The target is a bacterial DUF126 domain-containing protein.

Target sequence: MMKAKVLFAAQAEGEVMVLDDWLSFGGGLDPESGLISDQSHPQVNCSITGKILVLPGVRGSAGSPSTLAESLRLRTGPGAVILLEAETSSLAAAFVAKELYQIRIPVLLMTKIDYDGMRNGQLVRIEESGSIVRLQS

Starting minibinder sequence: MDLKEFIEEFIKQFDEASDKDSDDFEKIIKKFLKKMRKNGDEKDMKVADLFDDVLDIVFVHFRGREDYREFKKILKKLAKKFVRLIRDFFE

Backbone model:
Amino acid sequence: MMKAKVLFAAQAEGEVMVLDDWLSFGGGLDPESGLISDQSHPQVNCSITGKILVLPGVRGSAGSPSTLAESLRLRTGPGAVILLEAETSSLAAAFVAKELYQIRIPVLLMTKIDYDGMRNGQLVRIEESGSIVRLQS
Amino acid sequence: MDLKEFIEEFIKQFDEASDKDSDDFEKIIKKFLKKMRKNGDEKDMKVADLFDDVLDIVFVHFRGREDYREFKKILKKLAKKFVRLIRDFFE
């Protein structure tokens, strides 16, 4: 059992998707499709929809809070956001989505050691405490 | 800076602004963000960045709508709750 720092508390369950590079939501996420749209990103055209998204950081702030929030409104966005580097856009999007759309996703911050232990395809449950429980081994 | 008192003053001035002129809302918001950043340490600047991100989402949500009364209502609600968000985030 792993426990991350909670930036925004919520429950989530889903498949872990570890991004290979930083992502700009504002220019690199299509909120209509939930696909990574940045042609320079190693996982371009991959879907983040419903994923427990694990990424090193969010690149740039222009449009990232509103694009992420829109993806949540449209239900194409991630089921959770787990960060190595803290930043404000994910937290802002989660906060507004809860208050305007009644959609709650956790936003968590990991140490490098715990971050390096996250594996693509792992099904997990995130608890409001920040506990992360593997559902299948 | 006492974030609670700062946000309460923001809400007061925002509540007194005209419901018919979105430029009033934007000016009040930009003025408060400028004050928050000018007088702040690293924590205050991150708080301002977070609030600015919240505002960006709300402005996009209401873009093309002329219901400034609803915009005002929602932003006041978010501003009140923002104090608790910051307490949890930075503590």

Every structure described, and every gain, loss or lack of change in binding, is computed rather than measured.

Swapped into the starting binder, which is the first parent sequence, p.Asp2Thr, p.Val54Ala and p.Ile57Val greatly impair predicted binding. In binder helix 3, Val54 rests against target Ala92, Phe95 and Val96, a nonpolar patch that alanine scarcely reaches. Nearby, Val57 keeps the contacts of Ile57 with target Pro65, Ser66, Ala69 and Val96 but loses Ala92 and Ala93. Position 2, in a loop, makes no lasting contact either way.

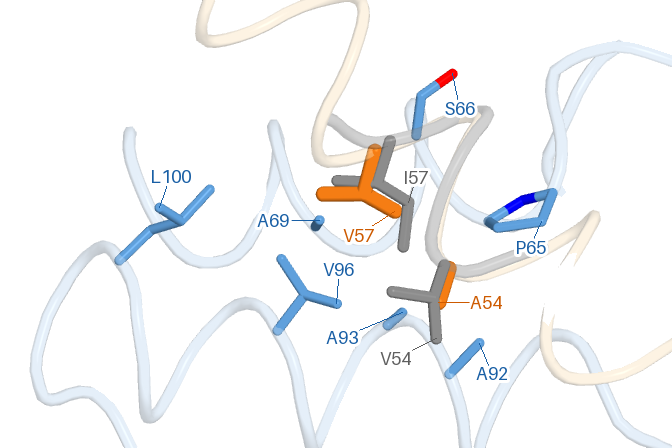
Mutations p.Val54Ala and p.Ile57Val, with old side chains in gray, new ones in orange, and target residues including Pro65, Ala92 and Val96 in blue. These views use one predicted model apiece and draw its polar contacts as dashes; the text counts only contacts that most of the models share.

The short version for p.Val54Ala alone: much worse predicted binding. Removing two methyl groups costs the contact with target Phe95 and leaves Ala92 and Val96 only grazed, while binder His61 loses its hydrogen bond to target Tyr101. Valine appears to supply the bulk needed to cover this face of the target helix.

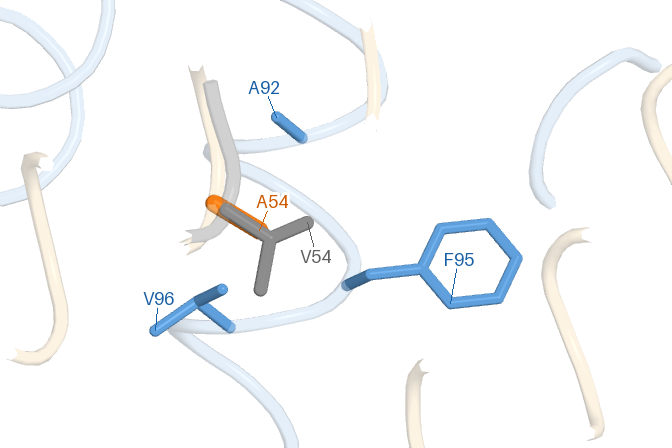
Mutation p.Val54Ala beside target Ala92, Phe95 and Val96.

For p.Lys46Phe, p.Leu50Gly and p.Ile57Val, the computed consequence is that binding worsens. Phe46 reaches target Ala86, Glu87 and Thr88, where lysine only brushes Thr88. Glycine, however, has no side chain to replace the packing of Leu50 against target Thr88, Leu91 and Ala92, and it tends to destabilize helices. It is a plausible cause, although this design does not isolate it.

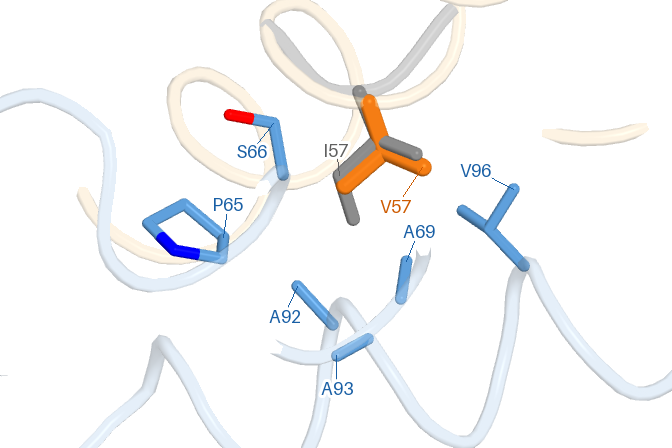
Mutation p.Ile57Val among target Pro65, Ser66, Ala69, Ala92, Ala93 and Val96.

In terms of predicted binding, p.Leu50Lys, p.Asp53Leu and p.Leu85Tyr are a long step backward from the parent sequence. The binder cannot be placed reliably, so only the old contacts offer clues. Binder Asp53 forms hydrogen bonds with target Thr88 and the Ser89 backbone, which a leucine side chain cannot do. Lys50 would bring charge to a largely nonpolar site, and Tyr85, in helix 4, would add bulk beside target Phe8, Leu91 and Phe95.

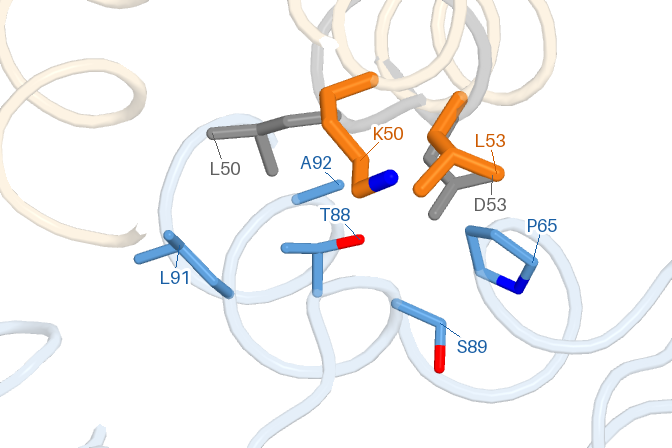
Mutations p.Leu50Lys and p.Asp53Leu with target Pro65, Thr88, Ser89, Leu91 and Ala92.

Here p.Ile57Val alone keeps modelled binding about steady, and the parent sequence is retained. Valine stays against target Pro65, Ala69 and Val96 while giving up Ser66, Ala92 and Ala93. New contacts, including binder Val58 with target Val96, may compensate. This tolerance suggests that the earlier losses in designs containing Val57 stem mainly from its companions.

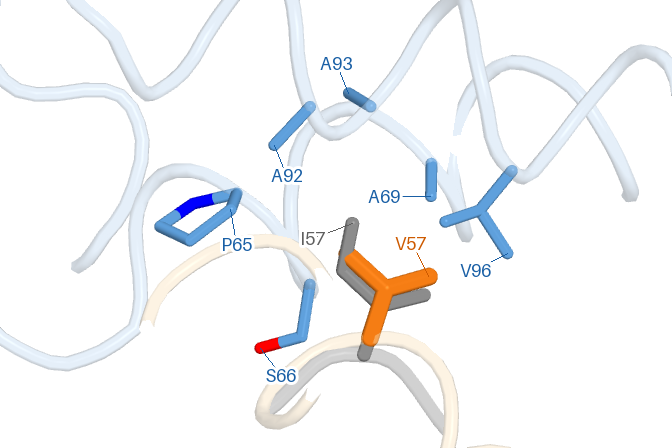
Mutation p.Ile57Val facing target Pro65, Ser66, Ala69, Ala92, Ala93 and Val96.

Once p.Leu50Trp is introduced, binding is expected to fall sharply. Tryptophan keeps the partners of leucine and adds target Phe95, but binder Asp53 loses its hydrogen bond to the target Ser89 backbone, and binder Leu85 leaves target Phe8. The large ring seems to gain surface at the expense of the surrounding fit.

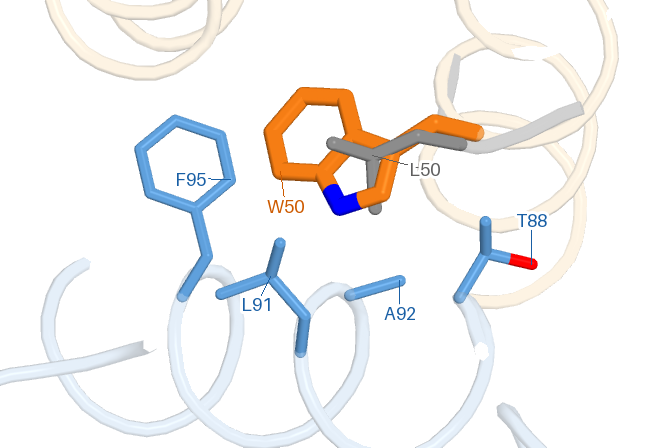
Mutation p.Leu50Trp beside target Thr88, Leu91, Ala92 and Phe95.

Swapped into the parent sequence, p.Leu50Asn, p.Ile74Leu and p.Lys77Asp severely impair predicted binding. Asn50 forms a hydrogen bond with target Thr88 but abandons Leu91 and Ala92. In helix 4, Leu74 loses the contact of isoleucine with target Leu100, and Asp77 replaces a salt bridge to target Glu99 with a close approach of like charges. The binder shifts and its Asp53 hydrogen bonds disappear, so several causes are possible.

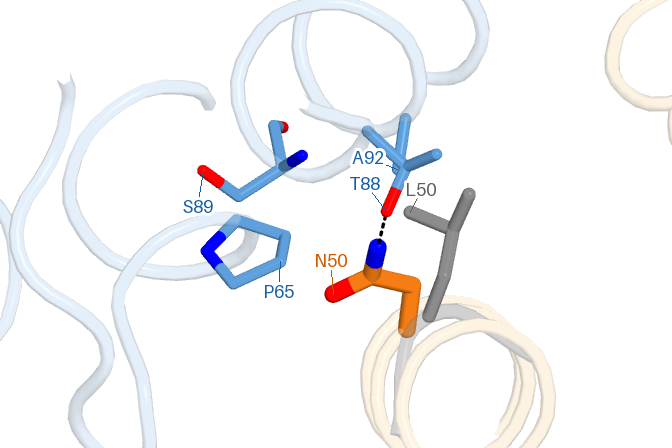
Mutation p.Leu50Asn near target Pro65, Thr88, Ser89 and Ala92, with the old binder overlaid on the new pose.

The short version for p.Ile57Phe, p.Leu85Ile and p.Phe89Trp: far worse computed binding. Phe57 trades target Pro65, Ala92 and Ala93 for Leu100 and Tyr101 as the binder moves, suggesting that the ring does not fit where isoleucine sits. Ile85 keeps only target Leu91. Trp89, in helix 4, loses target Leu91 but gains other contacts, including a backbone hydrogen bond with target Lys5, without rescuing the design.

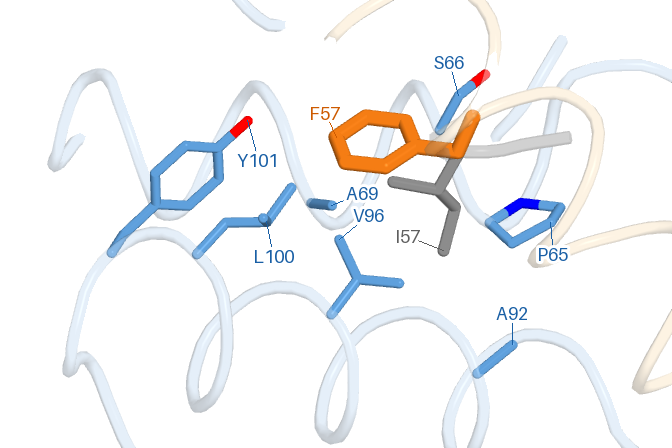
Mutation p.Ile57Phe with target residues including Pro65, Val96, Leu100 and Tyr101.

For p.Val60Ile, p.Ile74Tyr and p.Leu85Tyr, the predicted consequence is weaker binding. Positions 60 and 74 keep their respective target partners, Ser66 and Leu100. Tyr85 gains a hydrogen bond to the target Leu7 backbone but loses Leu91, while binder His61 parts from target Tyr101. The new polar bond apparently does not repay these losses.

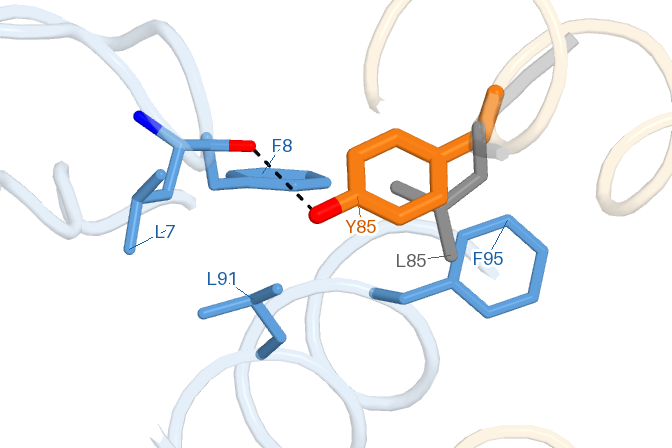
Mutation p.Leu85Tyr beside target Leu7, Phe8, Leu91 and Phe95.

In terms of modelled binding, p.Asp53Tyr, p.Ile57Thr and p.Leu85Met are a major step backward. Tyr53 spreads over more of the target but lacks the hydrogen bonds of aspartate. The smaller, more polar Thr57 retains only target Ser66 and Val96, and Met85 loses target Phe8. Both polar anchoring and nonpolar packing are reduced, and either could matter.

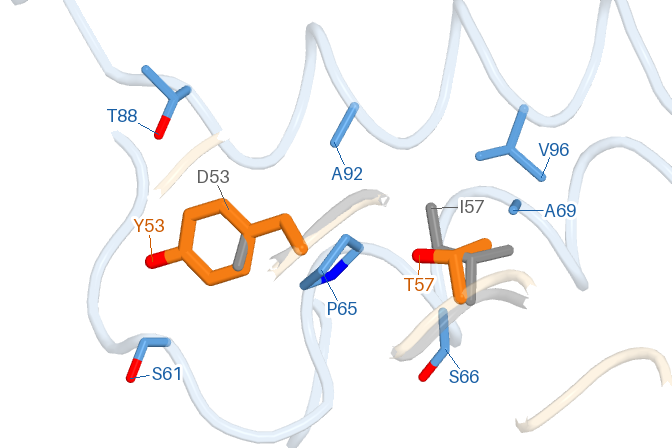
Mutations p.Asp53Tyr and p.Ile57Thr with target residues including Pro65, Ser66, Thr88 and Val96.

Here p.Asp53Ser, p.Ile57Glu and p.Ile74Leu lower predicted binding steeply. No dependable arrangement of the complex emerges, so the new contacts are unknown. Glutamate would put a charge where Ile57 lies among target Ala69, Ala92, Ala93 and Val96, and serine may be too short to reproduce the hydrogen bonds of binder Asp53.

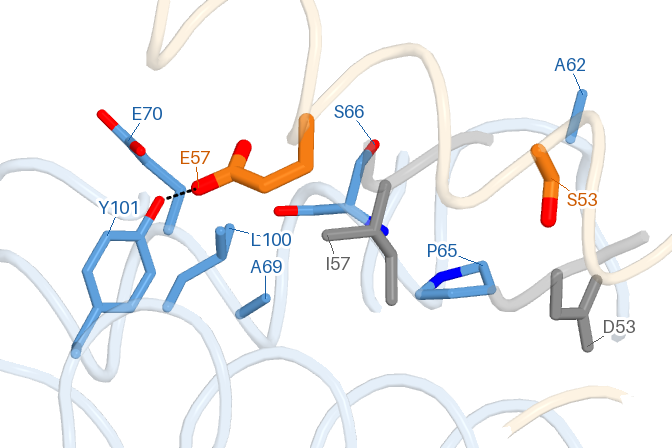
Mutations p.Asp53Ser and p.Ile57Glu with target residues including Pro65, Ser66, Ala69 and Glu70.

Once p.Leu50Ala is introduced, binding is expected to decrease greatly. Alanine still meets target Thr88 but falls short of Leu91 and Ala92. Taken with the tryptophan result, this suggests a site sized for leucine. The earlier Gly50 design suffers less, perhaps because of its accompanying mutations.

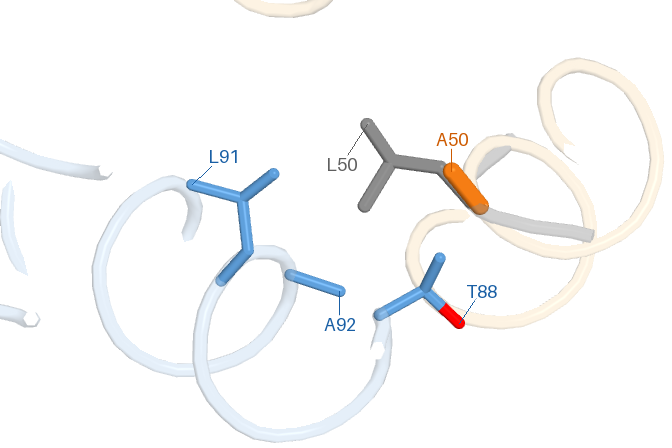
Mutation p.Leu50Ala beside target Thr88, Leu91 and Ala92.

Swapped into the parent sequence, p.Asp56Thr, p.His61Leu and p.Lys77His boost predicted binding, and all three are carried forward. Position 56 only skims the target near Ser66, before and after. Leu61 gives up the hydrogen bond to target Tyr101 and has little contact with it or Leu100. His77 forms a hydrogen bond with target Glu99 in place of a salt bridge, and binder Lys81 loses its own salt bridge there. These contacts do not explain the gain, and no single mutation can be credited.

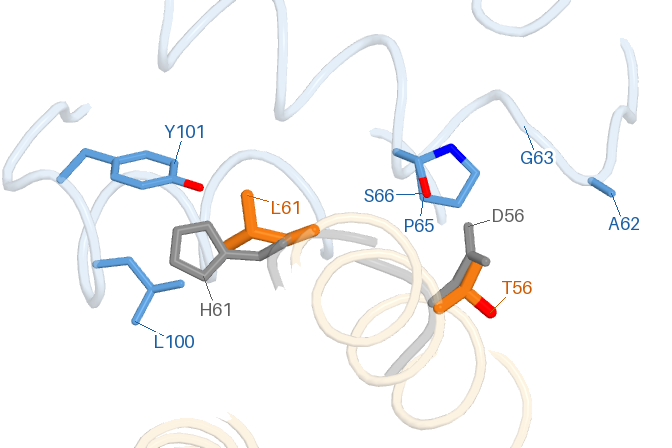
Mutations p.Asp56Thr and p.His61Leu with target residues including Ala62, Ser66, Leu100 and Tyr101.

The short version for p.Asp53Leu, p.Phe82Leu and p.Leu85Val: much worse predicted binding than the new parent sequence. Leu53 lies against target Thr88 and Ser89 without hydrogen bonding to them. In helix 4, Leu82 keeps the contact of phenylalanine with target Phe95, while the shorter Val85 loses target Phe8. Removal of Asp53 again accompanies a large loss, though other mutations are again present.

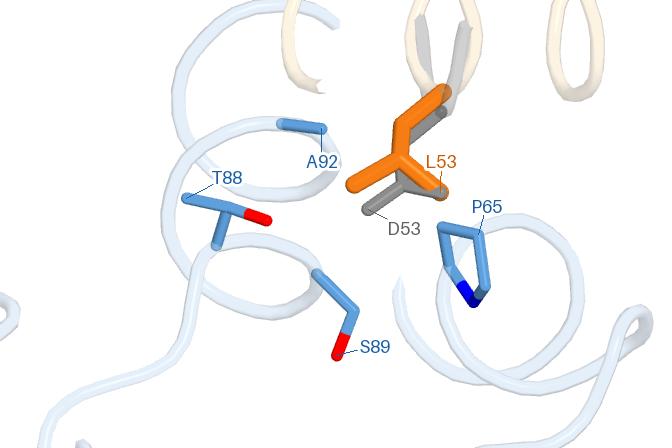
Mutation p.Asp53Leu beside target Pro65, Thr88, Ser89 and Ala92.

For p.Ile57Trp, p.Phe82Thr and p.Leu85Ile, the computed consequence is that binding worsens drastically. The placement of the binder is uncertain, so any explanation is tentative. Tryptophan may be too large for the space that Ile57 fills between target Ala69 and Ala93. Thr82 and Ile85 both branch close to the backbone, which suits a helix less well and could disturb packing around target Phe95.

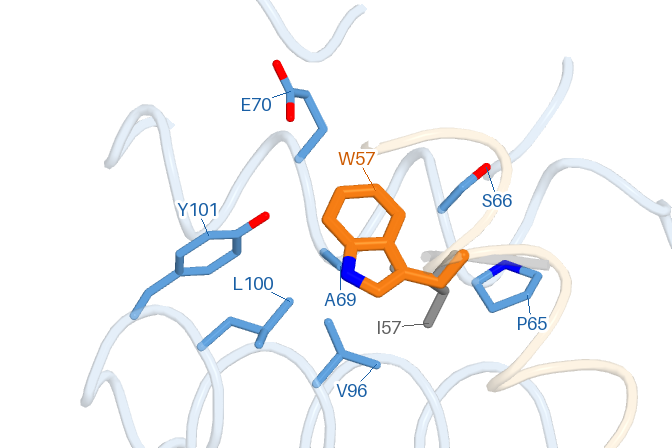
Mutation p.Ile57Trp with target residues including Pro65, Ala69, Val96 and Tyr101.

In terms of predicted binding, p.Leu85Phe is neither a clear gain nor a clear loss, and Leu85 stays. Phenylalanine meets the same target residues, Phe8, Leu91 and Phe95, so this site appears to accept a larger nonpolar side chain. Binder His77 loses its hydrogen bond to target Glu99, and binder Phe89 its contact with target Leu91, at no evident net cost.

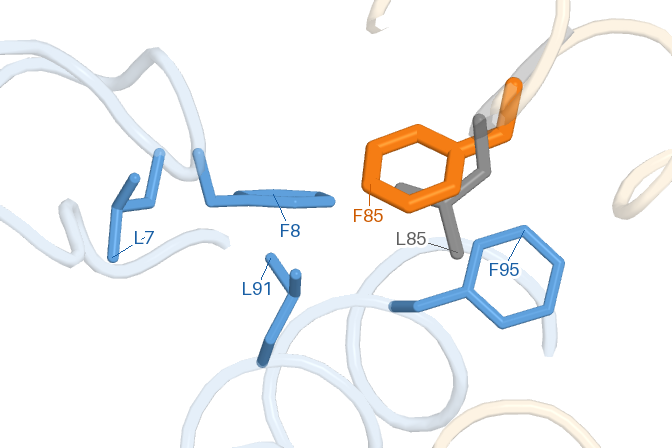
Mutation p.Leu85Phe beside target Leu7, Phe8, Leu91 and Phe95.

Here p.Val54Tyr, p.Phe82Ala and p.Phe89Leu strongly lower modelled binding, and no trustworthy complex is obtained. Tyrosine may crowd target Ala92, Phe95 and Val96, where valine fits. The smaller residues at 82 and 89 remove rings that rest on target Phe95 and Leu91, respectively.

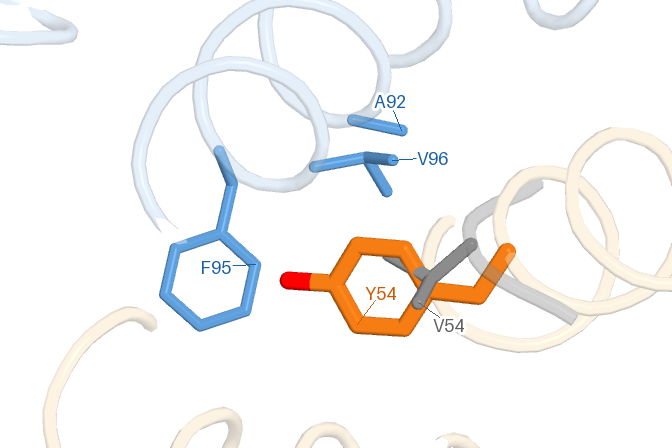
Mutation p.Val54Tyr with target Ala92, Phe95 and Val96.

Once p.Asp49Gln, p.Leu61Ala and p.Lys81Tyr are introduced, binding is expected to drop far below that of the parent sequence. Gln49, in helix 3, makes fuller contact with target Thr88, and position 61 remains marginal. Tyr81 keeps target Phe95 but loses Glu99. Binder Val60, Leu78 and Leu85 also lose target Ser66, Glu99 and Phe8, respectively, suggesting a disturbance spread across both helices.

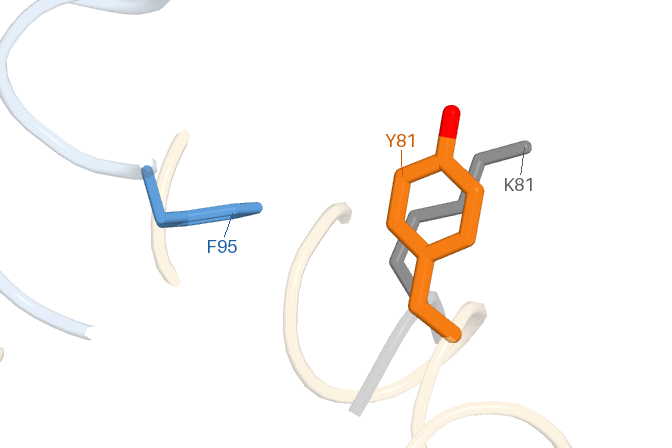
Mutation p.Lys81Tyr beside target Phe95, with the old binder overlaid on the new pose.

Swapped into the parent sequence, p.Lys46Phe boosts predicted binding and is kept. Lysine at this helix 3 position hardly reaches target Thr88, whereas the phenyl ring settles against it, probably extending the buried surface at the edge of the interface. The same mutation appears in the weaker design with Gly50 and Val57, which shows how a combination may conceal a useful change.

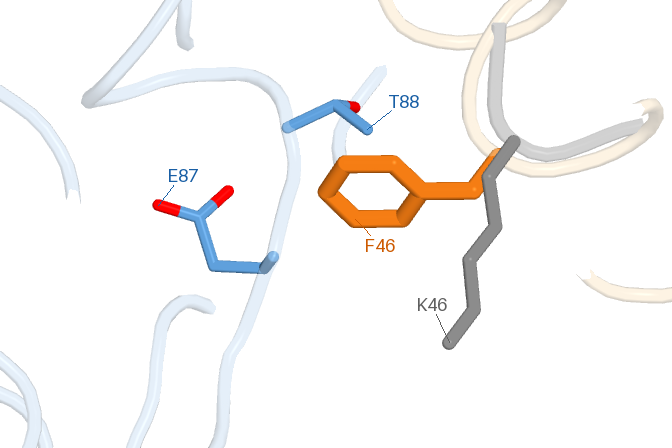
Mutation p.Lys46Phe beside target Glu87 and Thr88.

The best design overall carries p.Lys46Phe, p.Asp56Thr, p.His61Leu and p.Lys77His. It is predicted to bind better than the starting sequence, and its interface is modelled with confidence.

Final sequence: MDLKEFIEEFIKQFDEASDKDSDDFEKIIKKFLKKMRKNGDEKDMFVADLFDDVLTIVFVLFRGREDYREFKKILKHLAKKFVRLIRDFFE

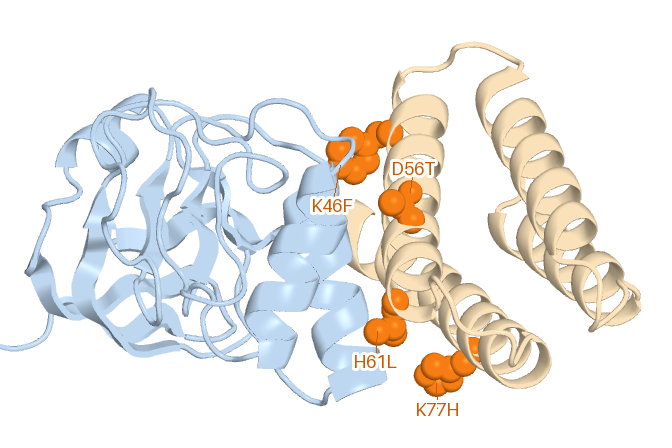
The whole final complex, with the target in pale blue, the binder in pale orange, and the side chains that differ from the start as orange spheres.

The predictions favor a binder that covers target Leu91, Ala92, Phe95 and Val96 with closely sized nonpolar side chains. On binder helix 3, that means leucine at 50, valine at 54, and isoleucine or valine at 57. Phenylalanine at 46 adds contact with target Thr88, and aspartate at 53 supplies hydrogen bonds to target Thr88 and Ser89, although its importance is inferred only from combined mutations. On binder helix 4, leucine or phenylalanine at 85 spans target Phe8 and Phe95, supported by binder Leu78, Lys81, Phe82 and Phe89. Binder Thr56, Leu61 and His77 are favored as a set.

The clearest changes to avoid are shrinking position 50 or 54 to alanine and enlarging 50 to tryptophan. With less certainty, the predictions also disfavor polar residues at 50, aromatic or polar residues at 57, and a negative charge facing target Glu99.